Student: The target is a MORN repeat-containing protein from Marseilleviridae: MQSTKTLLPDQGDGKIRHQKVKRWKEWDFMGRVRHHKKVERFCDGKRHGNSDVFINGKIDSSTQYVDGEMHGTERVWFESGRLSMVTHYFKGKCHGVHKTFHEDGTIAWETRYVQDKPFDDERFWGLEEGKSSKKQSER

The starting design is a 78-residue minibinder: NPLIKELEEIIKEVEEIAIKQLPKMFHREAVYALGEAEEILKEIKENPNDKEIIEKVKKIIKYLKEVYEELKEIAKSQ

Folding the sequences together gives this model.
């Protein structure tokens, strides 16, 4: 694994920004090499902005951080470049909409989270029926 | 071809647990494995007797089973 740290341009607010770039290799189930590159961005020593992973030069995932915690969206892509997943975070926990997609772009799964827990839409959208046993993530 | 059915079944099992329930790091590994599996499934359906493709199917089935077991452990610790 190789790692570098680079100062980023001042944005006029007195905050110190930098990025770290990590590179490493992993081998897949077929023995093919996968070159990883991770770019992490920091503000005043805490993760802030996008944290991006590239595999063989293609974007694999991107996660938003604010003040050291996941906050905003995380996206994951298929190797084809199509979107595979979007998840929302609030202060480090899954919170909000979570979607996954098939390679053809259709929704494979959709749910909502409240503090890392799947949310029963009965309480979220005011649906008050005897459906508490019926859930979006039913097995 | 029984390998095709076996591959289809393990794909479904991994999709059920990983894509529908787990948005964390192992979800991303499952996404990679599933994407590769879909392509290999197309290959074996088009060329069911190709020895090279048959070996790919055996490898991806083994990998998917490993991914599934890891995801089951994560789901239990939720």
């Amino acid at each position: 694994m190789q790692s570098t740290k680079t100062l980023l341009p001042d944005q006029g607010d007195g905050k110190i920004r930098h990025q770290k770039v990590k590179r490493w290799k992993e081998w897949d189930f077929m023995g093919r090499v996968r070159h990883h590159k991770k770019v992490e961005r920091f503000c005043d020593g805490k993760r802030h902005g996008n944290s991006d992973v590239f595999i063989n030069g293609k974007i694999d995932s991107s996660t938003q951080y604010v003040d050291g915690e996941m906050h905003g969206t995380e996206r994951v892509w298929f190797e084809s470049g199509r979107l595979s997943m979007v998840t929302h975070y609030f202060k480090g926990k899954c919170h909000g909409v979570h979607k996954t997609f098939h390679e053809d772009g259709t929704i494979a799964w959709e749910t909502r989270y409240v503090q890392d827990k799947p949310f029963d839409d009965e309480r979220f959208w005011g649906l008050e029926e005897g459906k508490s046993s019926k859930k979006q993530s039913e097995r | 071809n029984p390998l095709i059915k076996e591959l289809e079944e393990i794909i479904k099992e991994v999709e059920e647990i990983a894509i529908k329930q787990l948005p964390k790091m192992f979800h991303r590994e499952a996404v990679y494995a599933l994407g590769e599996a879909e392509e290999i499934l197309k290959e074996i359906k088009e060329n069911p007797n190709d020895k090279e493709i048959i070996e790919k199917v055996k490898k991806i089935i083994k990998y998917l089973k490993e991914v599934y077991e890891e995801l089951k452990e994560i789901a239990k610790s939720q």

What does the site look like?

Tutor: Every structure and outcome here is a prediction, with no binding measurements behind it. The site spans target strands and loops. The binder's first helix lies by target W109. Its second crosses the nonpolar target residues V76, F78 and M85 and reaches charged ones, including D28, R32 and R34. Its third meets a target loop carrying F29 and M30. Each mutant is compared with the parent sequence, meaning the best design so far.

Student: What do K56->Y and Y63->F do in the binder's third helix?

Tutor: Predicted binding is far weaker. In the parent sequence, K56 rests against target M30 and Y63 against target F29. The mutant trades a flexible chain for a ring and removes a hydroxyl, but it cannot be placed reliably on the target, so the cause stays open.

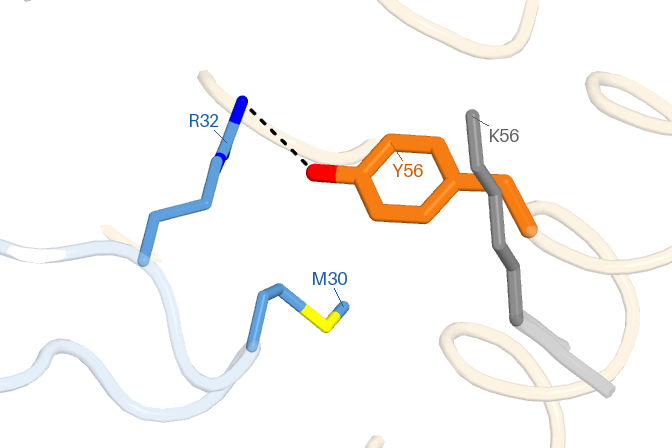
K56->Y near target M30 and R32, with the old side chain gray, the new one orange and target residues blue. Throughout, dashed lines are the polar contacts of just the one model drawn; a bond that most other predictions lack is treated as absent in the text.

Student: And H27->R with I40->M, in the second helix?

Tutor: The predicted effect is strongly negative. Binder H27 originally touches target M85, and binder I40 touches target F29. Longer, more flexible replacements may fit these nonpolar partners poorly, though there is no dependable model of the complex to check.

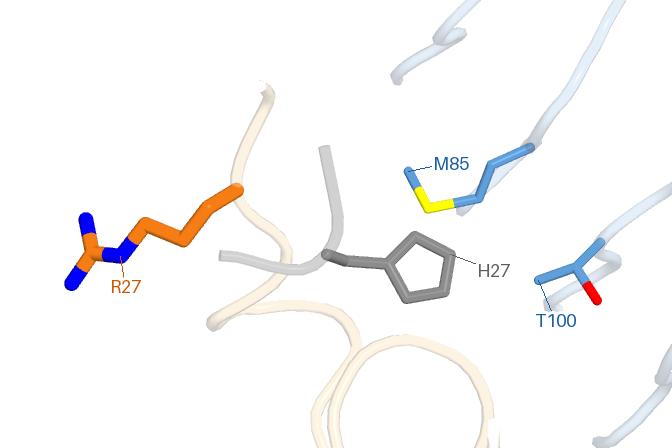
H27->R beside target M85 and T100.

Student: What about R28->S with Y32->K?

Tutor: Predicted binding is essentially unchanged. Binder position 28 exchanges a hydrogen bond to target S61 and contact with V76 for contact with M85. Position 32 leaves target D28 and R34 for V76 and a salt bridge to D60. The binder shifts and its K24 gains contacts, so gains may offset losses. Neither change is kept.

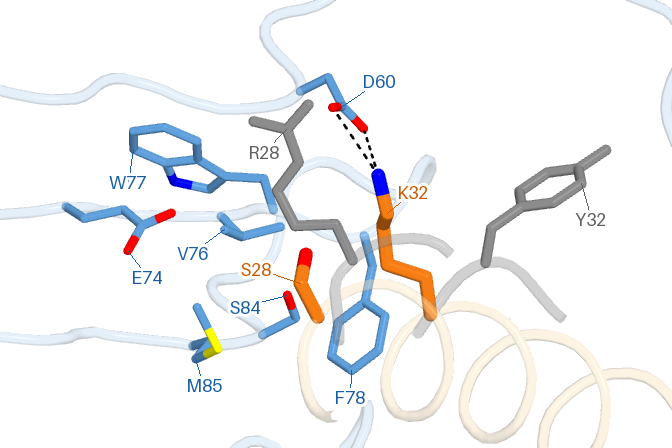
Y32->K and R28->S among target D60, V76 and M85.

Student: How does K20->Y with Y32->R fare?

Tutor: Predicted binding is reduced. Binder K20 has no steady partner, whereas the tyrosine meets target W109 and makes a backbone hydrogen bond to Q136. The arginine pairs with target D60 but sits near the positive R34. The binder also moves, and its V31 loses target F78, which may contribute.

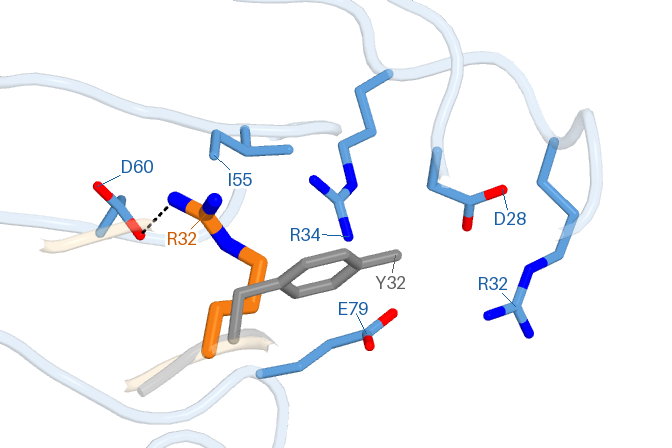
Y32->R near target D28, R34 and D60.

Student: What happens with K20->R and E36->D?

Tutor: This mutant is expected to be a much weaker binder. Binder E36 lies against target F29 and forms a salt bridge with target R32. The shorter aspartate might not reach them, but the mutant's placement is too uncertain to tell.

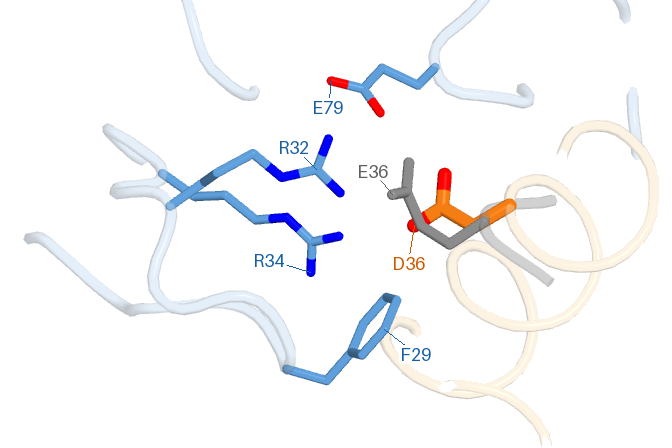
E36->D beside target F29 and R32.

Student: And I19->L with K20->Y, in the first helix?

Tutor: Predicted binding stays about level, and the parent sequence stands. The leucine keeps isoleucine's contact with target W109 and adds T100, while the tyrosine finds no lasting partner. Both aliphatic side chains seem to serve similarly at position 19.

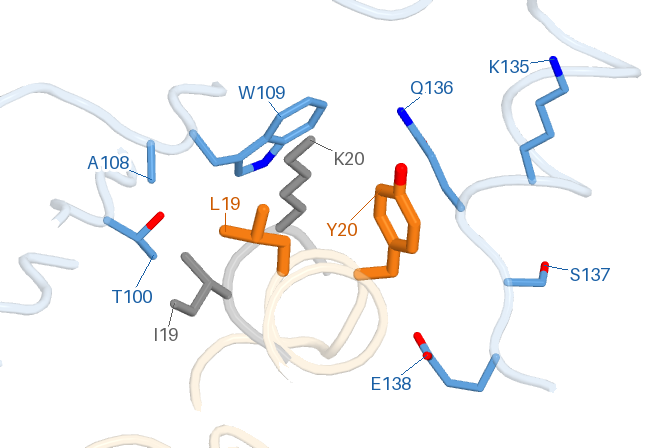
I19->L and K20->Y near target T100 and W109.

Student: What of P23->R with Y32->E?

Tutor: The pair is computed to be highly unfavorable, and no trustworthy arrangement emerges. P23, in a binder loop, normally sits against target C94 and Y113, and binder Y32 hydrogen-bonds to target D28. A looser loop or an acid placed near D28 could each be costly.

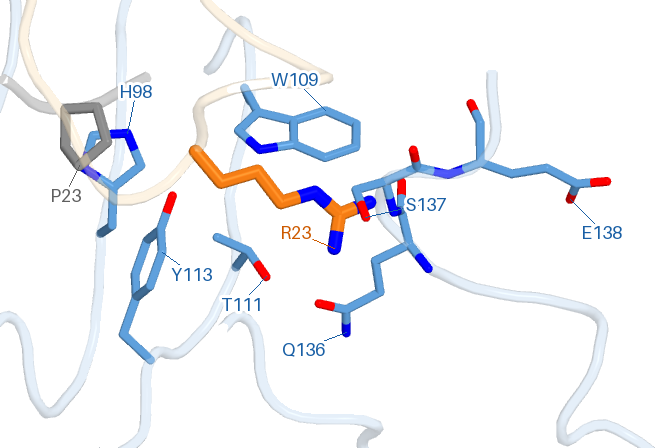
P23->R, laid onto the parent sequence's pose, near target H98, W109 and Y113.

Student: How about K20->Y with R28->L?

Tutor: Predicted binding is weaker. The binder shifts, and the tyrosine reaches target W109. Leucine still touches target V76 but cannot hydrogen-bond to S61. That loss alone is an incomplete explanation, since the serine mutant also lacks the bond and holds level.

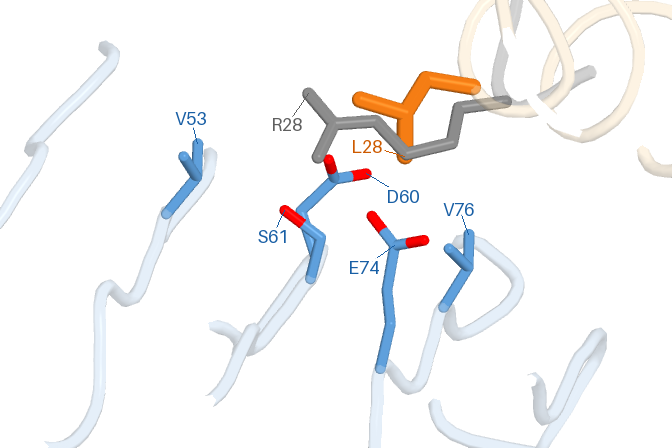
R28->L beside target D60, S61 and V76.

Student: What do K20->R and I60->H give?

Tutor: Predicted binding is sharply reduced. Binder I60, in the third helix, leans on target F29, where a polar histidine may be a poor substitute. The new contacts are uncertain, however, and both mutants carrying K20->R fare badly, so that change is also a suspect.

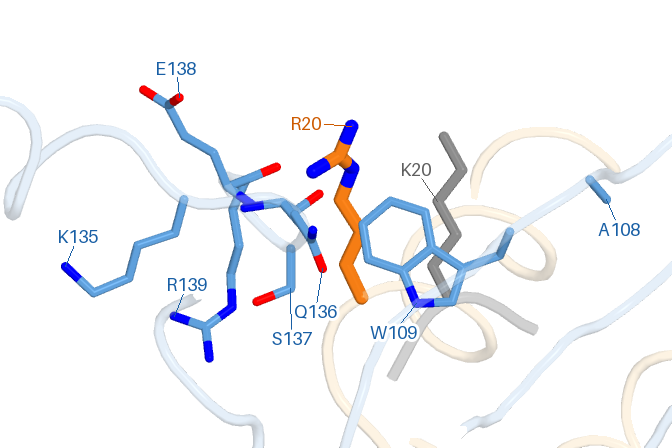
K20->R, laid onto the parent sequence's pose, near target W109 and Q136.

Student: And R28->L together with I40->L?

Tutor: The predicted effect is severely negative, with no reliable bound structure. The changes touch the binder's contacts with target S61, V76 and F29. R28->L does less harm in its other pairing, which hints that F29 prefers isoleucine's shape at binder position 40.

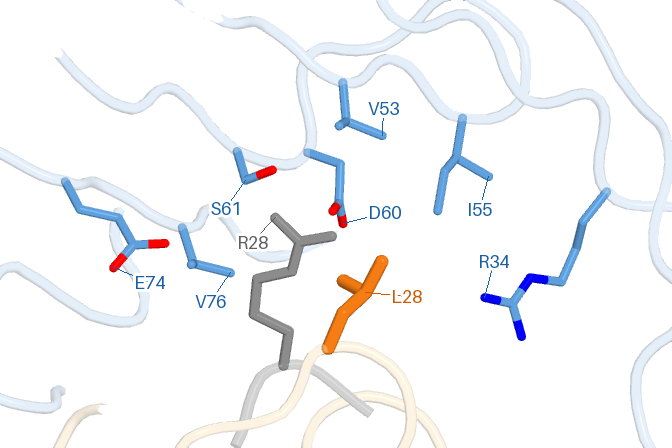
R28->L among target V53, S61 and V76.

Student: What about K24->P with R28->K?

Tutor: Predicted binding is stronger, and this becomes the parent sequence. Position 24 gives up a salt bridge to target D116, and the proline nestles among target T87, C94, H98 and Y113. Proline often suits the start of a helix, where this one sits. Binder K28 keeps target S61 and V76 and adds a salt bridge to D60. As the binder shifts, its H27 hydrogen-bonds to target H98 and its V31 reaches T100, while its Y32 leaves D28. The credit cannot be divided between the changes.

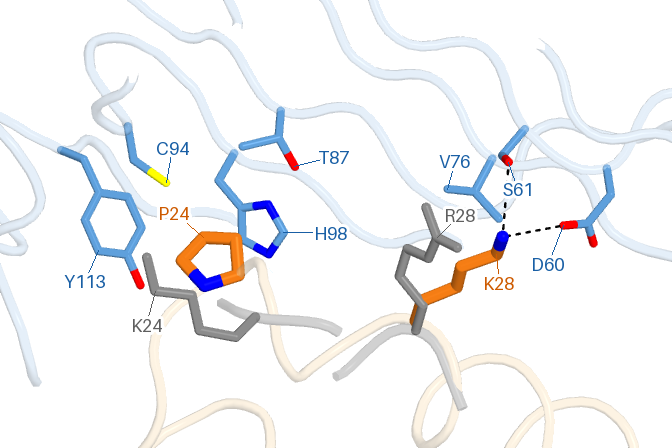
K24->P and R28->K near target D60, S61, C94 and Y113, with the old binder laid onto the new pose.

Student: What does I19->Y do alone?

Tutor: Predicted binding is improved, and the change is carried forward. Tyrosine retains the contact with target W109 and also touches and hydrogen-bonds to T100. A ring with a polar tip plausibly suits this pairing of an aromatic residue and a hydroxyl.

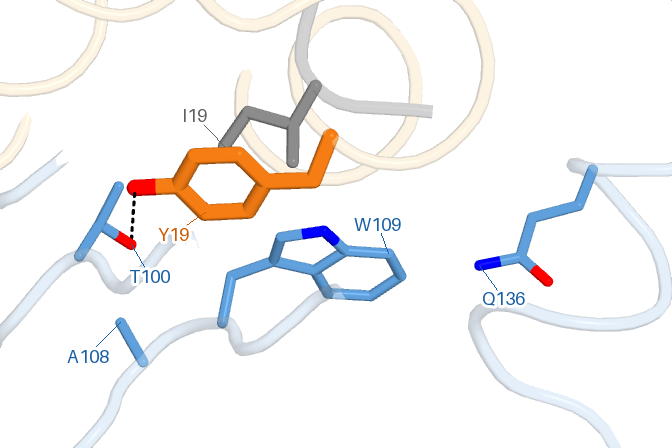
I19->Y beside target T100 and W109.

Student: And Y32->R alone?

Tutor: The predicted effect is roughly neutral, so tyrosine stays. Contact with target R34 gives way to a salt bridge with D60, and binder K59 picks up target F29. An exposed salt bridge may be worth no more than the packing it replaces.

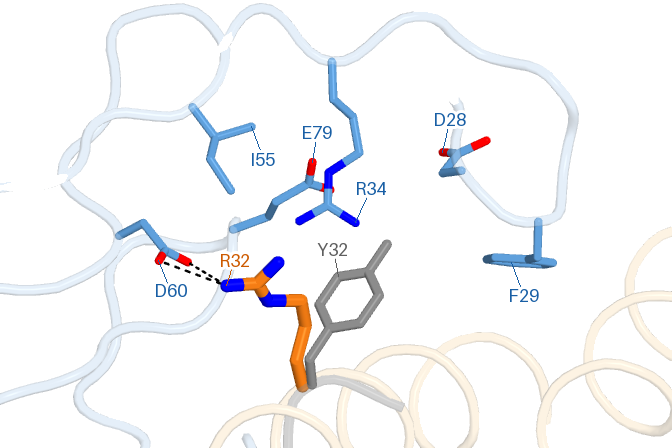
Y32->R near target R34, D60 and E79.

Student: What if E15->Y accompanies Y32->R?

Tutor: Again, predicted binding is about unchanged, and neither is kept. Binder E15 only grazes target H102, while its replacement meets W109 and hydrogen-bonds to the backbone of A108. The arginine pairs with target D60. Perhaps balancing this, binder E36 loses its salt bridge to target R32, and binder E38 its packing against H102.

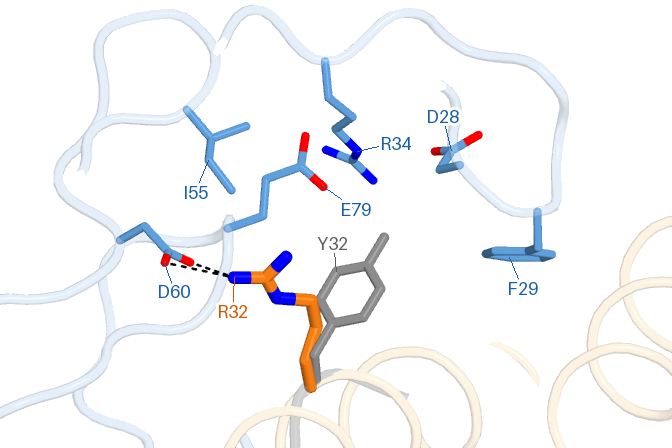
Y32->R among target D28, R34 and D60.

Student: How do Y19->L and K20->Y compare with the parent sequence?

Tutor: The mutant is expected to be a weaker binder. Both positions touch target W109 before and after, but leucine loses the packing and hydrogen bond to T100. A tyrosine next door apparently cannot stand in for binder Y19.

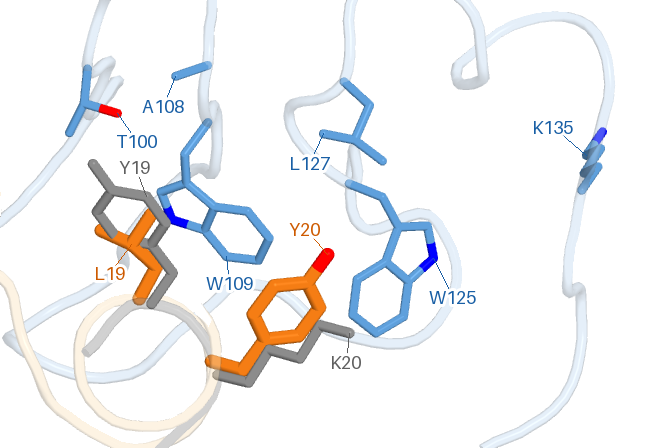
K20->Y and Y19->L near target T100 and W109.

Student: What about K20->W with E39->R?

Tutor: Predicted binding hardly moves, so the parent sequence remains. Tryptophan extends the contact with target W109 to W125, S133 and K134, and arginine turns a like-charge approach to target E103 into a salt bridge. Binder H27 loses its packing against target H98, but the contacts do not really explain the lack of gain.

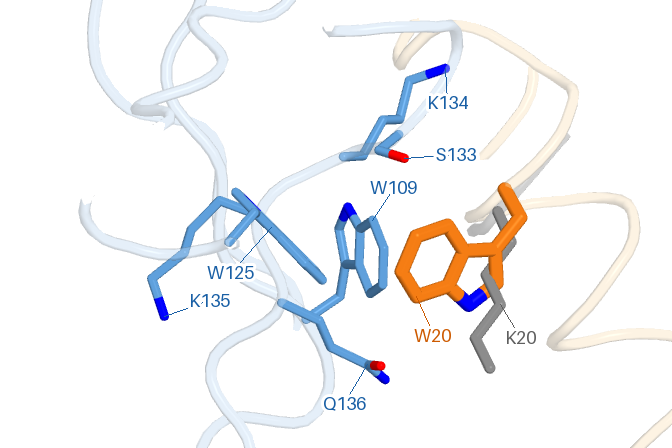
K20->W among target W109, W125, S133 and K134.

Student: And P24->V with H27->S?

Tutor: These are computed to be very unfavorable. Valine merely brushes target C94, where proline also engages T87, H98 and Y113, and serine loses histidine's hold on H98. The binder shifts, and its Y19 loses the hydrogen bond to target T100. New contacts from binder P23 and F26 seem not to compensate.

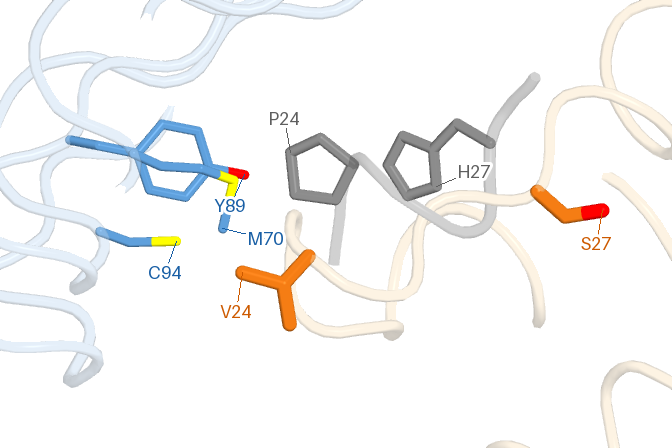
P24->V and H27->S near target M70, Y89 and C94, with the old binder laid onto the new pose.

Student: What comes of H27->Q with E39->I?

Tutor: The predicted effect is positive, and both join the parent sequence. Glutamine preserves the hydrogen bond to target H98 without histidine's packing. Isoleucine keeps contact with target E103 while removing a negative charge beside it, and binder Y32 gains target E79. Less repulsion may help, but the E39->R mutant also removes it without a net gain, and neither change is tested alone.

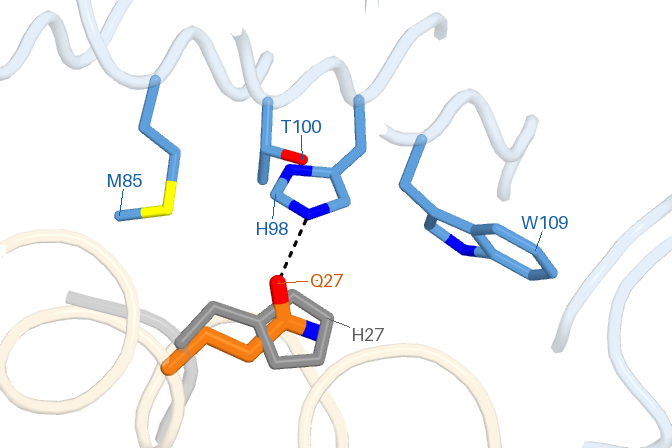
H27->Q beside target M85, H98 and T100.

Student: And Q27->H with G35->A?

Tutor: Predicted binding is much weaker, so neither is kept. Histidine keeps the hydrogen bond to target H98 and packs there again. Binder G35 only skims target F78 and E103, whereas alanine rests on F78, and binder Y32 and E38 lose their packing against target E79 and H102. Since earlier parent sequences tolerate H27, the likelier cause is the added methyl group holding the helix away.

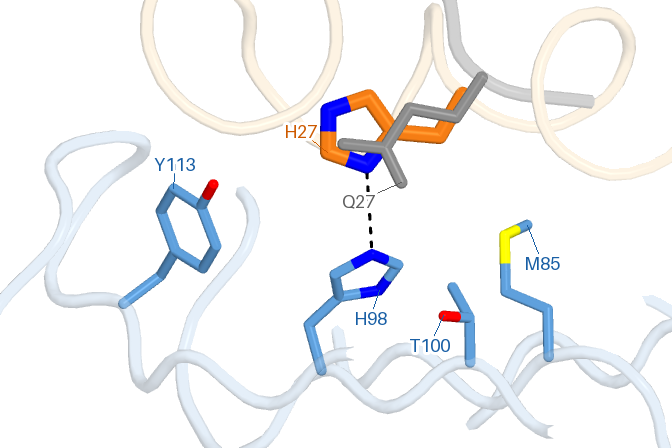
Q27->H near target H98, T100 and Y113.

Student: Which design is best overall?

Tutor: The one carrying I19->Y, K24->P, H27->Q, R28->K and E39->I. Its predicted binding is far stronger than the starting design's, and its interface is modelled with confidence. Its sequence is: NPLIKELEEIIKEVEEIAYKQLPPMFQKEAVYALGEAEIILKEIKENPNDKEIIEKVKKIIKYLKEVYEELKEIAKSQ

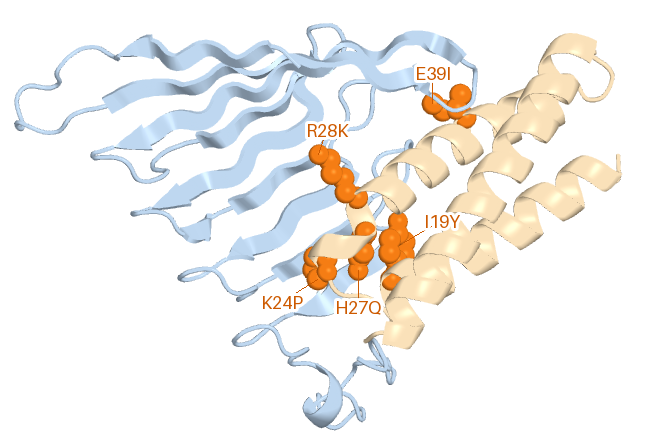
The whole final complex, with the target pale blue, the binder pale orange and side chains that differ from the start as orange spheres.

Student: What does this target want from a binder?

Tutor: The predictions favor tyrosine at binder position 19, against target T100 and W109, the only gain traced to a single change. Along the second helix, on evidence from paired changes, they favor proline at 24 by target C94 and Y113, a hydrogen-bonding glutamine at 27 for H98, lysine at 28 for D60 and S61, and an uncharged isoleucine at 39 beside E103.

They also favor keeping binder I40, I60 and Y63 as nonpolar surfaces around target F29, binder K56 against M30, and binder E36 paired with target R32. Mutants altering these fare badly, even with conservative replacements, although each carries another change. Binder position 32 is more tolerant, accepting arginine in place of tyrosine, and large rings at 15 or 20 bring no predicted gain in the pairings tried.

The predictions argue, more tentatively, against arginine at binder position 20, leucine at 28 and anything larger than glycine at 35, and against giving up the proline at 24 together with the hydrogen bond at 27.